The surface of TonB from Kingella that the binder covered was mostly beta strand, bordered by loops and a short stretch of helix. The binder was a 63-residue miniprotein. Every structure described here, and every gain, loss or lack of change in binding, came from computation rather than measurement.

The target sequence: MKNIALIFAAALALSACRATPKECTPKDIRPPKELHRPSLQYPSASQDVGDEGIVTLRFIVQPDGSVSDIQIARSSGHRRLDAAAQRNLRDTKFQPATCHGKPIAMRMHYSFTFELTDDS

The starting binder: MRYLLVPEDFPKNGDVIAIEVDKDVAIELLKNLGFKDLVKEDDTYYAYDKNGNKYEIKPVEVQ

Computed backbone of the complex, before any changes:
């Protein structure tokens, strides 16, 4: 009545649930594809002064195809052009990257070219 | 080291789009797109498709 025997014997013979998802190797990855991109709007103030350039944005295509974490990787040299590119990319829709057909997030870069071809 | 791929199938309208991936992923994506060996010249990488066409691949190191 006085002896307390603490039994630490773990008789848990468990097959711990090893949910082993399919391993994603580089061979199984498919890159994202652009589904829809709205027309790039050239800011009127930038047209008026003849500003041109190339904006490179760095961003993530999420598994649902949405764009997030937009950062400027290389500025056009014109803030208004850079902002127009960010707005355009934010509204762009992608088919996400996949691994074994399952959507995954993938980081990407996109360059936007602002060029004036009209005689105005 | 990460690689910035510029596969021709992505820029359908003349814009440049690239994938920021690790080297081993970049190599496998290029193979899946039908490109062959990466060749480095003057800090620029090139790959060749099945027809021998040469494409510029821009590797970028990111933190």
């Amino acid at each position: 009545m006085k002896n307390i025997a603490l039994i630490f014997a773990a008789a848990l013979a468990l097959s711990a649930c090893r949910a082993t998802p399919k391993e994603c190797t580089p061979k199984d990855i498919r890159p994202p594809k652009e589904l829809h991109r709205p027309s790039l709007q050239y800011p009127s103030a930038s047209q008026d002064v003849g500003d041109e350039g190339i904006v490179t944005l760095r961003f993530i295509v999420q598994p649902d195809g949405s764009v997030s974490d937009i950062q400027i990787a290389r500025s056009s040299g014109h803030r208004r052009l850079d902002a127009a590119a960010q707005r355009n990319l934010r509204d762009t829709k992608f088919q996400p990257a996949t691994c074994h057909g399952k959507p995954i997030a993938m980081r990407m870069h996109y360059s936007f070219t602002f060029e004036l071809t009209d005689d105005s | 080291m990460r690689y910035l791929l510029v596969p021709e199938d992505f820029p359908k309208n003349g814009d440049v789009i690239a994938i920021e991936v690790d080297k081993d992923v970049a190599i496998e994506l290029l193979k899946n797109l039908g490109f062959k060996d990466l060749v480095k010249e003057d800090d620029t990488y090139y790959a060749y498709d099945k027809n021998g066409n040469k494409y510029e691949i821009k590797p970028v190191e990111v933190q």

The starting binder could not be placed on the target with any confidence. Each variant was built on, and compared with, the best design up to that point, which I call the parent sequence.

Computed against the starting binder, Asp15Asn with Val16Thr came out positive for binding. The complex now had a defined pose, in which these binder loop residues only grazed the target, Asn15 at Arg37 and Thr16 at His109, Tyr110 and Ser111. Such light contacts hardly explained the gain, and neither mutation could be credited alone. Both were carried forward.

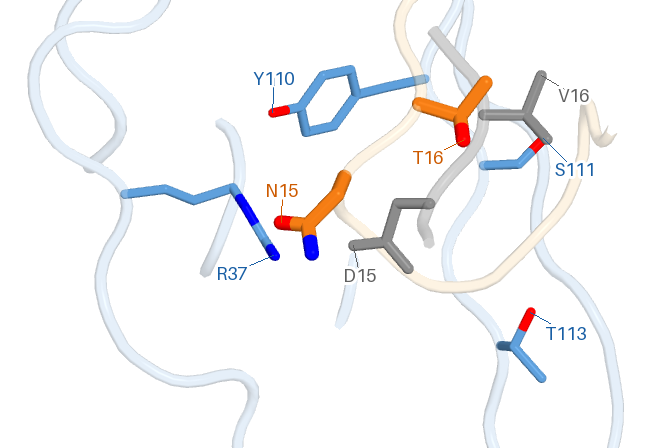
Asp15Asn and Val16Thr near target Arg37, Tyr110, Ser111 and Thr113, with old side chains in gray, new ones in orange and target residues in blue. Throughout, dashed lines are the polar contacts of just the one model drawn; the discussion ignores those that don't recur across predictions.

Glu20Ile with Asp24Glu was predicted to bind far more loosely than the parent sequence, and the pose became uncertain. Glu20, on the binder's second strand, had formed a salt bridge with target Arg58, a hydrogen bond to His109 and a backbone hydrogen bond with Arg107, while packing against Arg107 and His109. Isoleucine has no carboxylate for the salt bridge. That seemed the likelier cause, since Asp24, in the binder's first helix, had only brushed target Pro26.

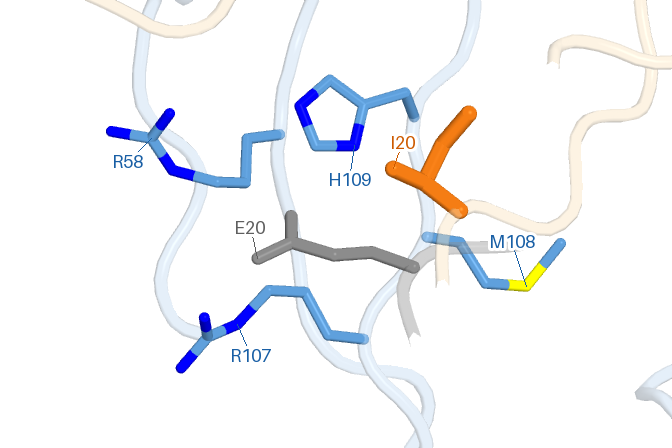
Glu20Ile with target Arg58, Arg107, Met108 and His109.

The binder was changed by Ala18His, and the predicted consequence was impaired binding. Ala18, also on the second strand, had hydrogen-bonded backbone to backbone with target His109, whereas the variant had no reliable pose. Histidine can make the same backbone bond, so I suspect its ring was hard to accommodate where the strands met.

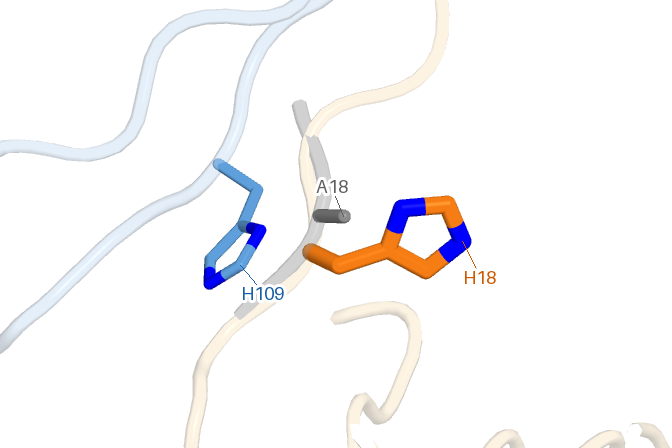
Ala18His beside target His109.

When Phe10Leu and Glu20Met were examined together, computed binding was greatly diminished, with no dependable pose. The binder's loop residue Phe10 had rested on target His109 and Ser111, and leucine offers less flat surface for that. Methionine has roughly the reach of glutamate but no charge to pair with target Arg58. Either loss could have contributed.

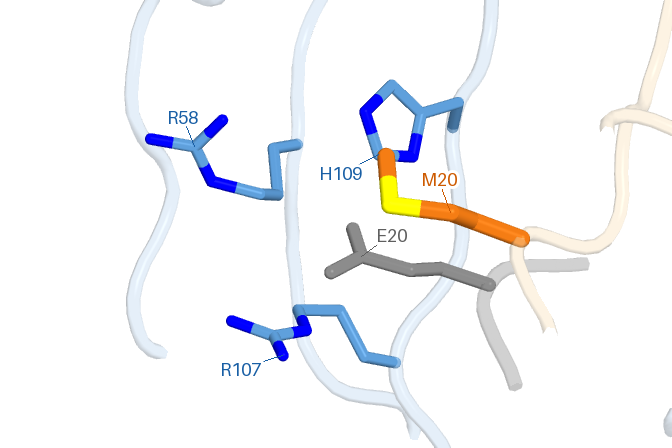
Glu20Met with target Arg58, Arg107 and His109.

Phe35Pro, computed against the parent sequence, was positive for binding and was kept. Neither side chain at this binder loop position made lasting contact with the target, and elsewhere the binder's Glu20 stopped packing on target His109, so the contacts did not account for the gain. Proline may have stiffened the loop and helped the binder hold its shape.

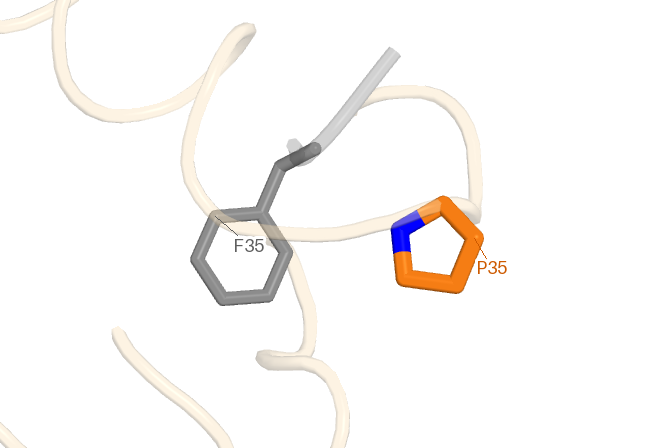
Phe35Pro, with no target residue close enough to be drawn.

Ile17His with Ala18Gln was expected to be far looser than the parent sequence, and it could not be placed confidently. Ile17, in the loop leading into the binder's second strand, had packed against target Phe94, Met108 and Tyr110. A polar imidazole is probably a poor partner for that hydrophobic patch, though glutamine also added bulk where the binder's backbone met target His109.

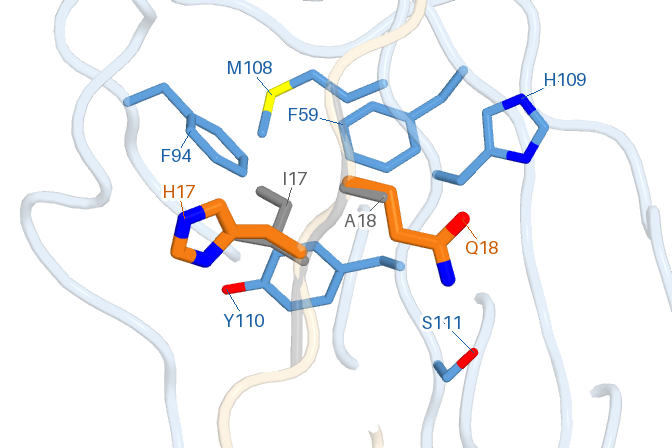
Ile17His and Ala18Gln with target Phe94, Met108, His109 and Tyr110.

Changing the binder by Pro11Met, Asn15Tyr and Glu20Tyr led to a severe predicted impairment and left the pose unresolved. In the parent sequence, the loop residues Pro11 and Asn15 had both used their backbones to hydrogen-bond with target Ser111, and Asn15 had also packed on Arg37. The mutations could have disturbed that loop, and they again removed the carboxylate facing target Arg58, so no single cause stood out.

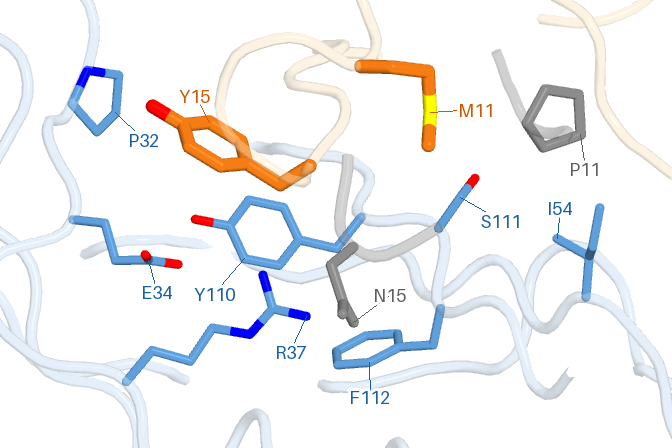
Asn15Tyr and Pro11Met with target Pro32, Arg37, Ile54, Tyr110 and Ser111.

Leu4His and Ala18Leu were examined next, and modelled binding was much diminished. His4, on the binder's first strand, packed on target His109 as leucine had, while Leu18 kept the backbone bond to His109 and packed against it too. The binder's Asn15 gained a hydrogen bond to Arg37, but its Phe10 left His109, its Pro11 lost the bond to Ser111 and its Ile17 left Phe94. My reading is that crowding around His109 displaced the neighbouring loop.

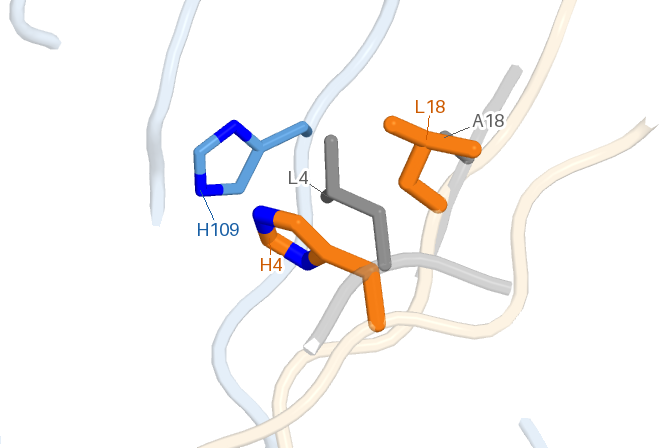
Ala18Leu and Leu4His around target His109.

The computed effect of Ile17Leu, Asn53Glu and Val60Tyr was positive for binding, and all three entered the parent sequence. Leu17 sat on the same target Phe94, Met108 and Tyr110 as isoleucine had, and position 53, on the binder's fifth strand, stayed out of contact. Tyr60, in a loop near the C-terminus, packed on target Arg58 and His109, where valine had made no steady contact. The binder's Ile19 also picked up Met108 and its Val62 picked up Arg58, while Phe10 came off His109. An aromatic ring suits arginine and histidine neighbours, making Tyr60 a plausible contributor, but it was not tested alone.

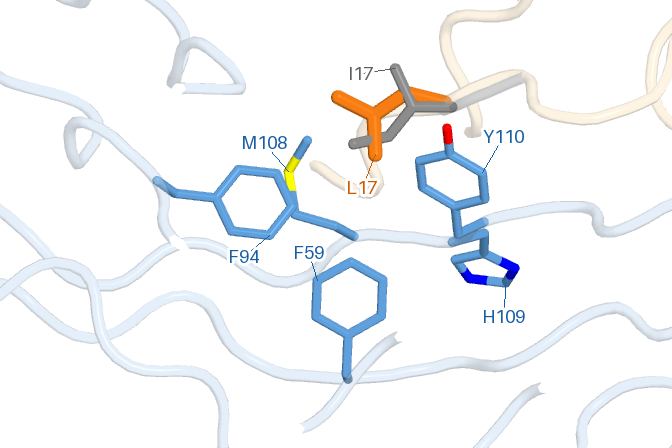
Ile17Leu with target Phe59, Phe94, Met108 and Tyr110.

Phe10Leu with Ala18Pro was predicted to be much looser than the parent sequence. Phe10 had been packing on target Thr56 and Ser111, and leucine held neither. Pro18 retained a backbone bond with target His109, but the pose shifted, costing the binder's Thr16 its backbone bond with Ser111 and its Val62 the contact with Arg58. Proline lacks an amide hydrogen and may have distorted the strand pairing, although the missing phenyl ring could have mattered as much.

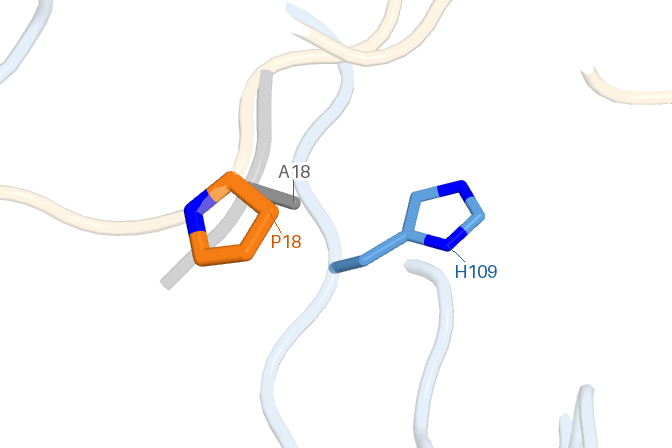
Ala18Pro beside target His109.

The binder was then changed by Asn32Arg, with no net effect on predicted binding, and the mutation was not kept. Asn32, in the first helix, had made no persistent target contact. Arginine reached the backbone of target Ile29 with a hydrogen bond but also brought its positive charge close to Arg30, and the two effects may have cancelled.

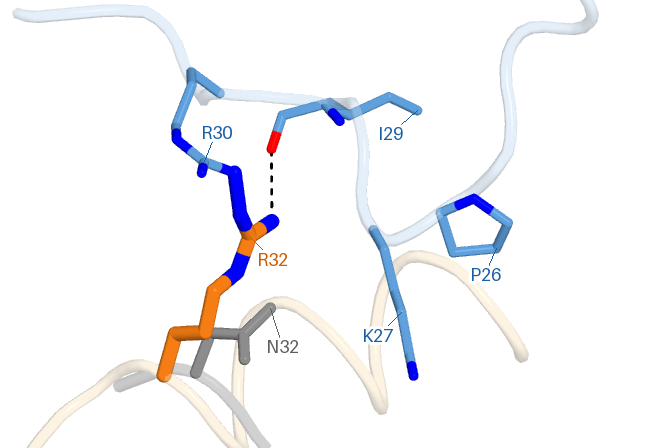
Asn32Arg near target Pro26, Lys27, Ile29 and Arg30.

Glu20Arg was examined on its own, and computed binding was sharply diminished. No trustworthy pose remained in place of the glutamate's salt bridge to target Arg58 and its bonds to Arg107 and His109. The mutation set a positive charge beside two target arginines, presumably turning attraction into repulsion. It also showed that a change at this position alone could undo the modelled complex.

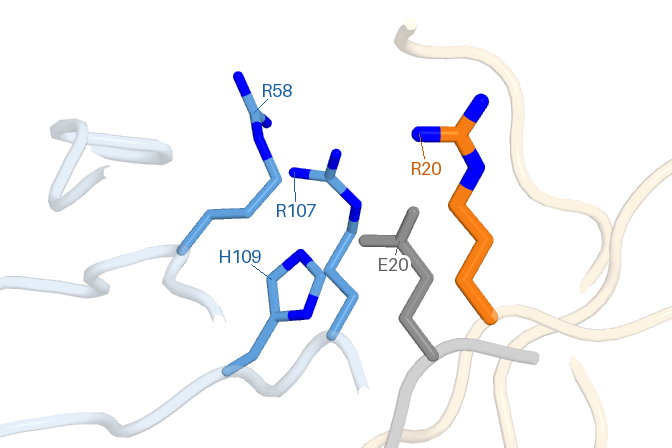
Glu20Arg with target Arg58, Arg107 and His109.

Computed against the parent sequence, Glu20Ile with Tyr60Leu was strongly negative for binding, and the binder's placement became uncertain. Glu20 and Tyr60 had both engaged target Arg58 and His109, the first through polar bonds and the second through packing. Aliphatic side chains offered neither a charge nor a ring, which probably left that part of the target without suitable partners.

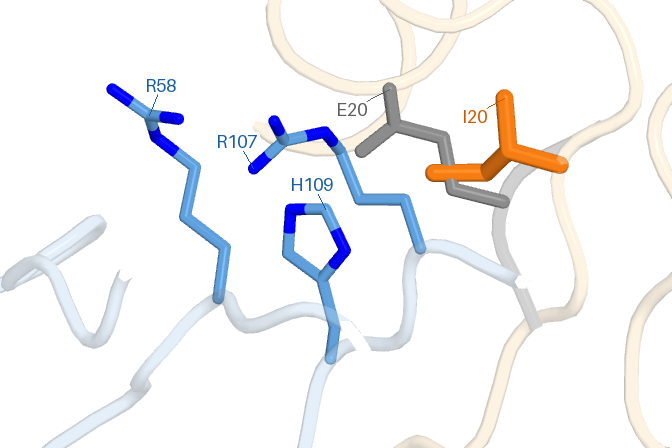
Glu20Ile with target Arg58, Arg107 and His109.

Ile19Trp with Tyr60Thr was expected to bind far more loosely than the parent sequence. On the second strand, Trp19 kept isoleucine's contacts with target Met106 and Met108 and added Pro31, and the binder's Asn15 gained a hydrogen bond to the backbone of Thr113. Thr60, however, lost Arg58 and scarcely reached His109. Losing the tyrosine ring was the visible cost, but the indole may also have been too bulky.

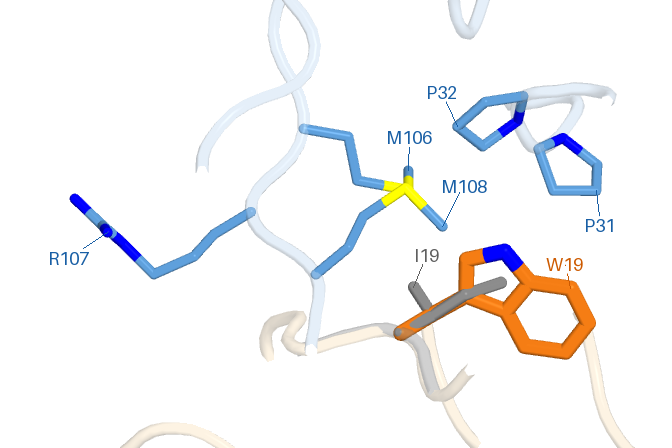
Ile19Trp with target Pro31, Pro32, Met106 and Met108.

Changing the binder by Leu17Met and Glu28Leu brought a predicted impairment. Met17 still packed on target Phe94, Met108 and Tyr110. In the first helix, Glu28 had lain against target Pro26 and Lys27, and leucine kept only Pro26. Nearby contacts rearranged: the binder's Leu29 gained Pro26 and Asn32 gained Lys27, while Val21 left Met106, Asp24 left Pro26 and Val25 left Ile29. An acidic residue beside the lysine may have helped position the helix.

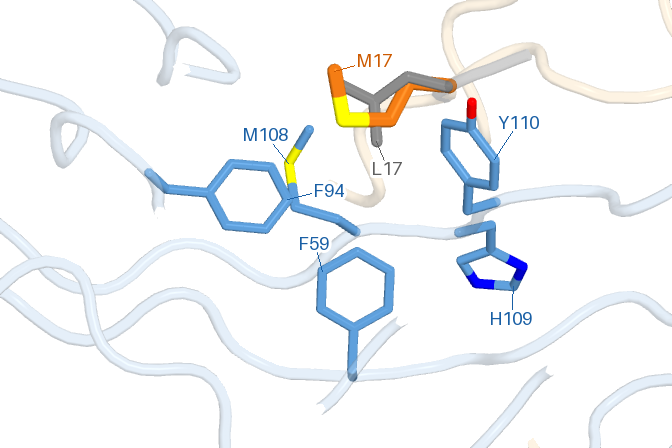
Leu17Met with target Phe59, Phe94, Met108 and Tyr110.

With Leu4Tyr and Glu28Leu under examination, modelled binding was greatly diminished and no clear pose emerged. The binder's Leu4 had packed on target His109, where Tyr60 also lay, so another large ring may not have fitted. The acidic side chain next to target Lys27 was lost as well, and the two effects could not be separated.

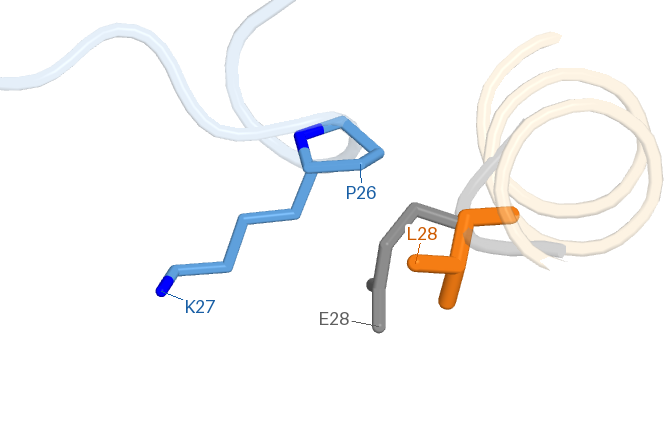
Glu28Leu beside target Pro26 and Lys27.

Pro11Asp, Val25Lys and Leu29Thr together were computed to be strongly negative for binding, again without a settled pose. The binder's Pro11 had made a backbone bond to target Ser111. On its first helix, Val25 had packed on target Pro26 and Ile29, and Leu29 on Ile29. Lysine and threonine probably made that helical face too polar, while aspartate may have loosened the loop.

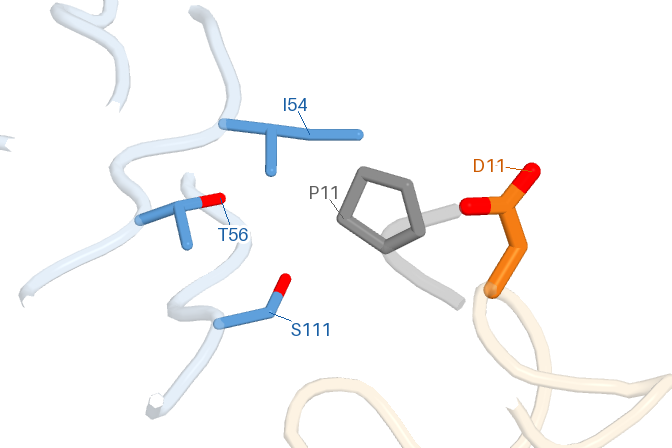
Pro11Asp near target Ile54, Thr56 and Ser111.

Ile19Pro with Asp37Lys was predicted to be tighter than the parent sequence, and both were adopted. Pro19 kept the packing on target Met108 but gave up Met106, the binder's Thr16 lost its backbone bond with Ser111, and loop position 37 of the binder stayed off the target. These contacts did not explain the improvement. Proline might have fixed the backbone in a useful shape between Ala18 and Glu20, but the charge reversal could also have been responsible.

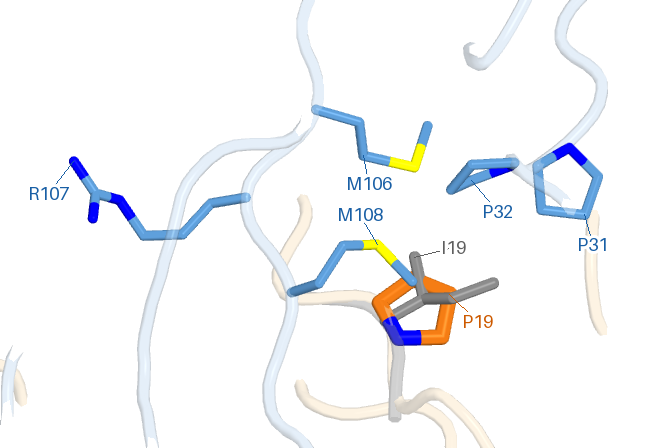
Ile19Pro with target Pro31, Pro32, Met106 and Met108.

The binder was changed by Val25Thr and Val39Ile, with no net effect on computed binding, so the parent sequence stood. Threonine, similar in shape to valine, kept the contact with target Ile29 and lost the one with Pro26. Position 39, on the binder's third strand, had no steady target contact with either side chain. This modest gain in polarity on the helix was apparently tolerated.

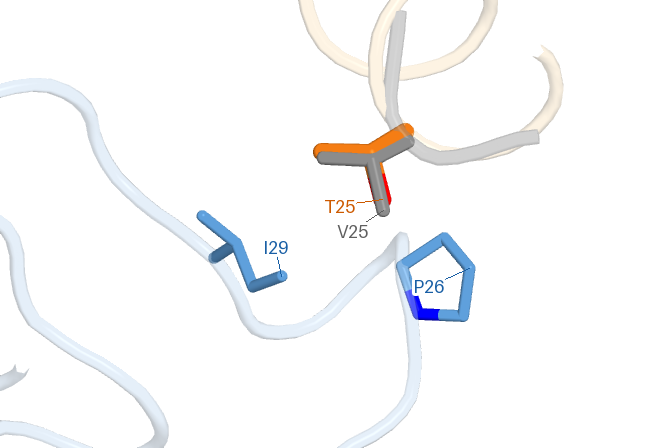
Val25Thr beside target Pro26 and Ile29.

The best design overall carried Asp15Asn, Val16Thr, Ile17Leu, Ile19Pro, Phe35Pro, Asp37Lys, Asn53Glu and Val60Tyr. It was predicted to bind far better than the starting binder, with a confidently modelled interface.

Its sequence: MRYLLVPEDFPKNGNTLAPEVDKDVAIELLKNLGPKKLVKEDDTYYAYDKNGEKYEIKPYEVQ

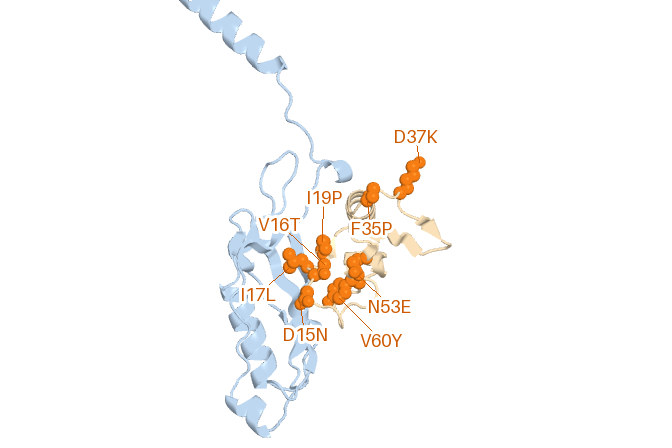
The final complex, with the target in pale blue, the binder in pale orange and side chains that differ from the start as orange spheres.

Taken together, the predictions favored a binder strand paired backbone to backbone with target Arg107 and His109. On that strand they favored glutamate at position 20, to engage Arg58 and His109, and a small alanine at 18; every variant that replaced either fared worse. Beside them, an aliphatic residue at 17 suited target Phe94, Met108 and Tyr110, while Pro19 covered Met108 and Val21 covered Met106.

Around this core, and on evidence mostly from combined mutations, the models favored leucine at binder position 4 against target His109, an aromatic ring at 10 against Thr56 and Ser111, and another at 60 against Arg58 and His109. The helix did best with Glu28 beside target Lys27, Leu29 against Ile29, and a compact valine or threonine at 25. The changes to avoid, by these predictions, were a neutral or positive residue at 20, extra bulk at 4 or 18, loss of either aromatic ring, and strongly polar side chains facing the target's hydrophobic patches.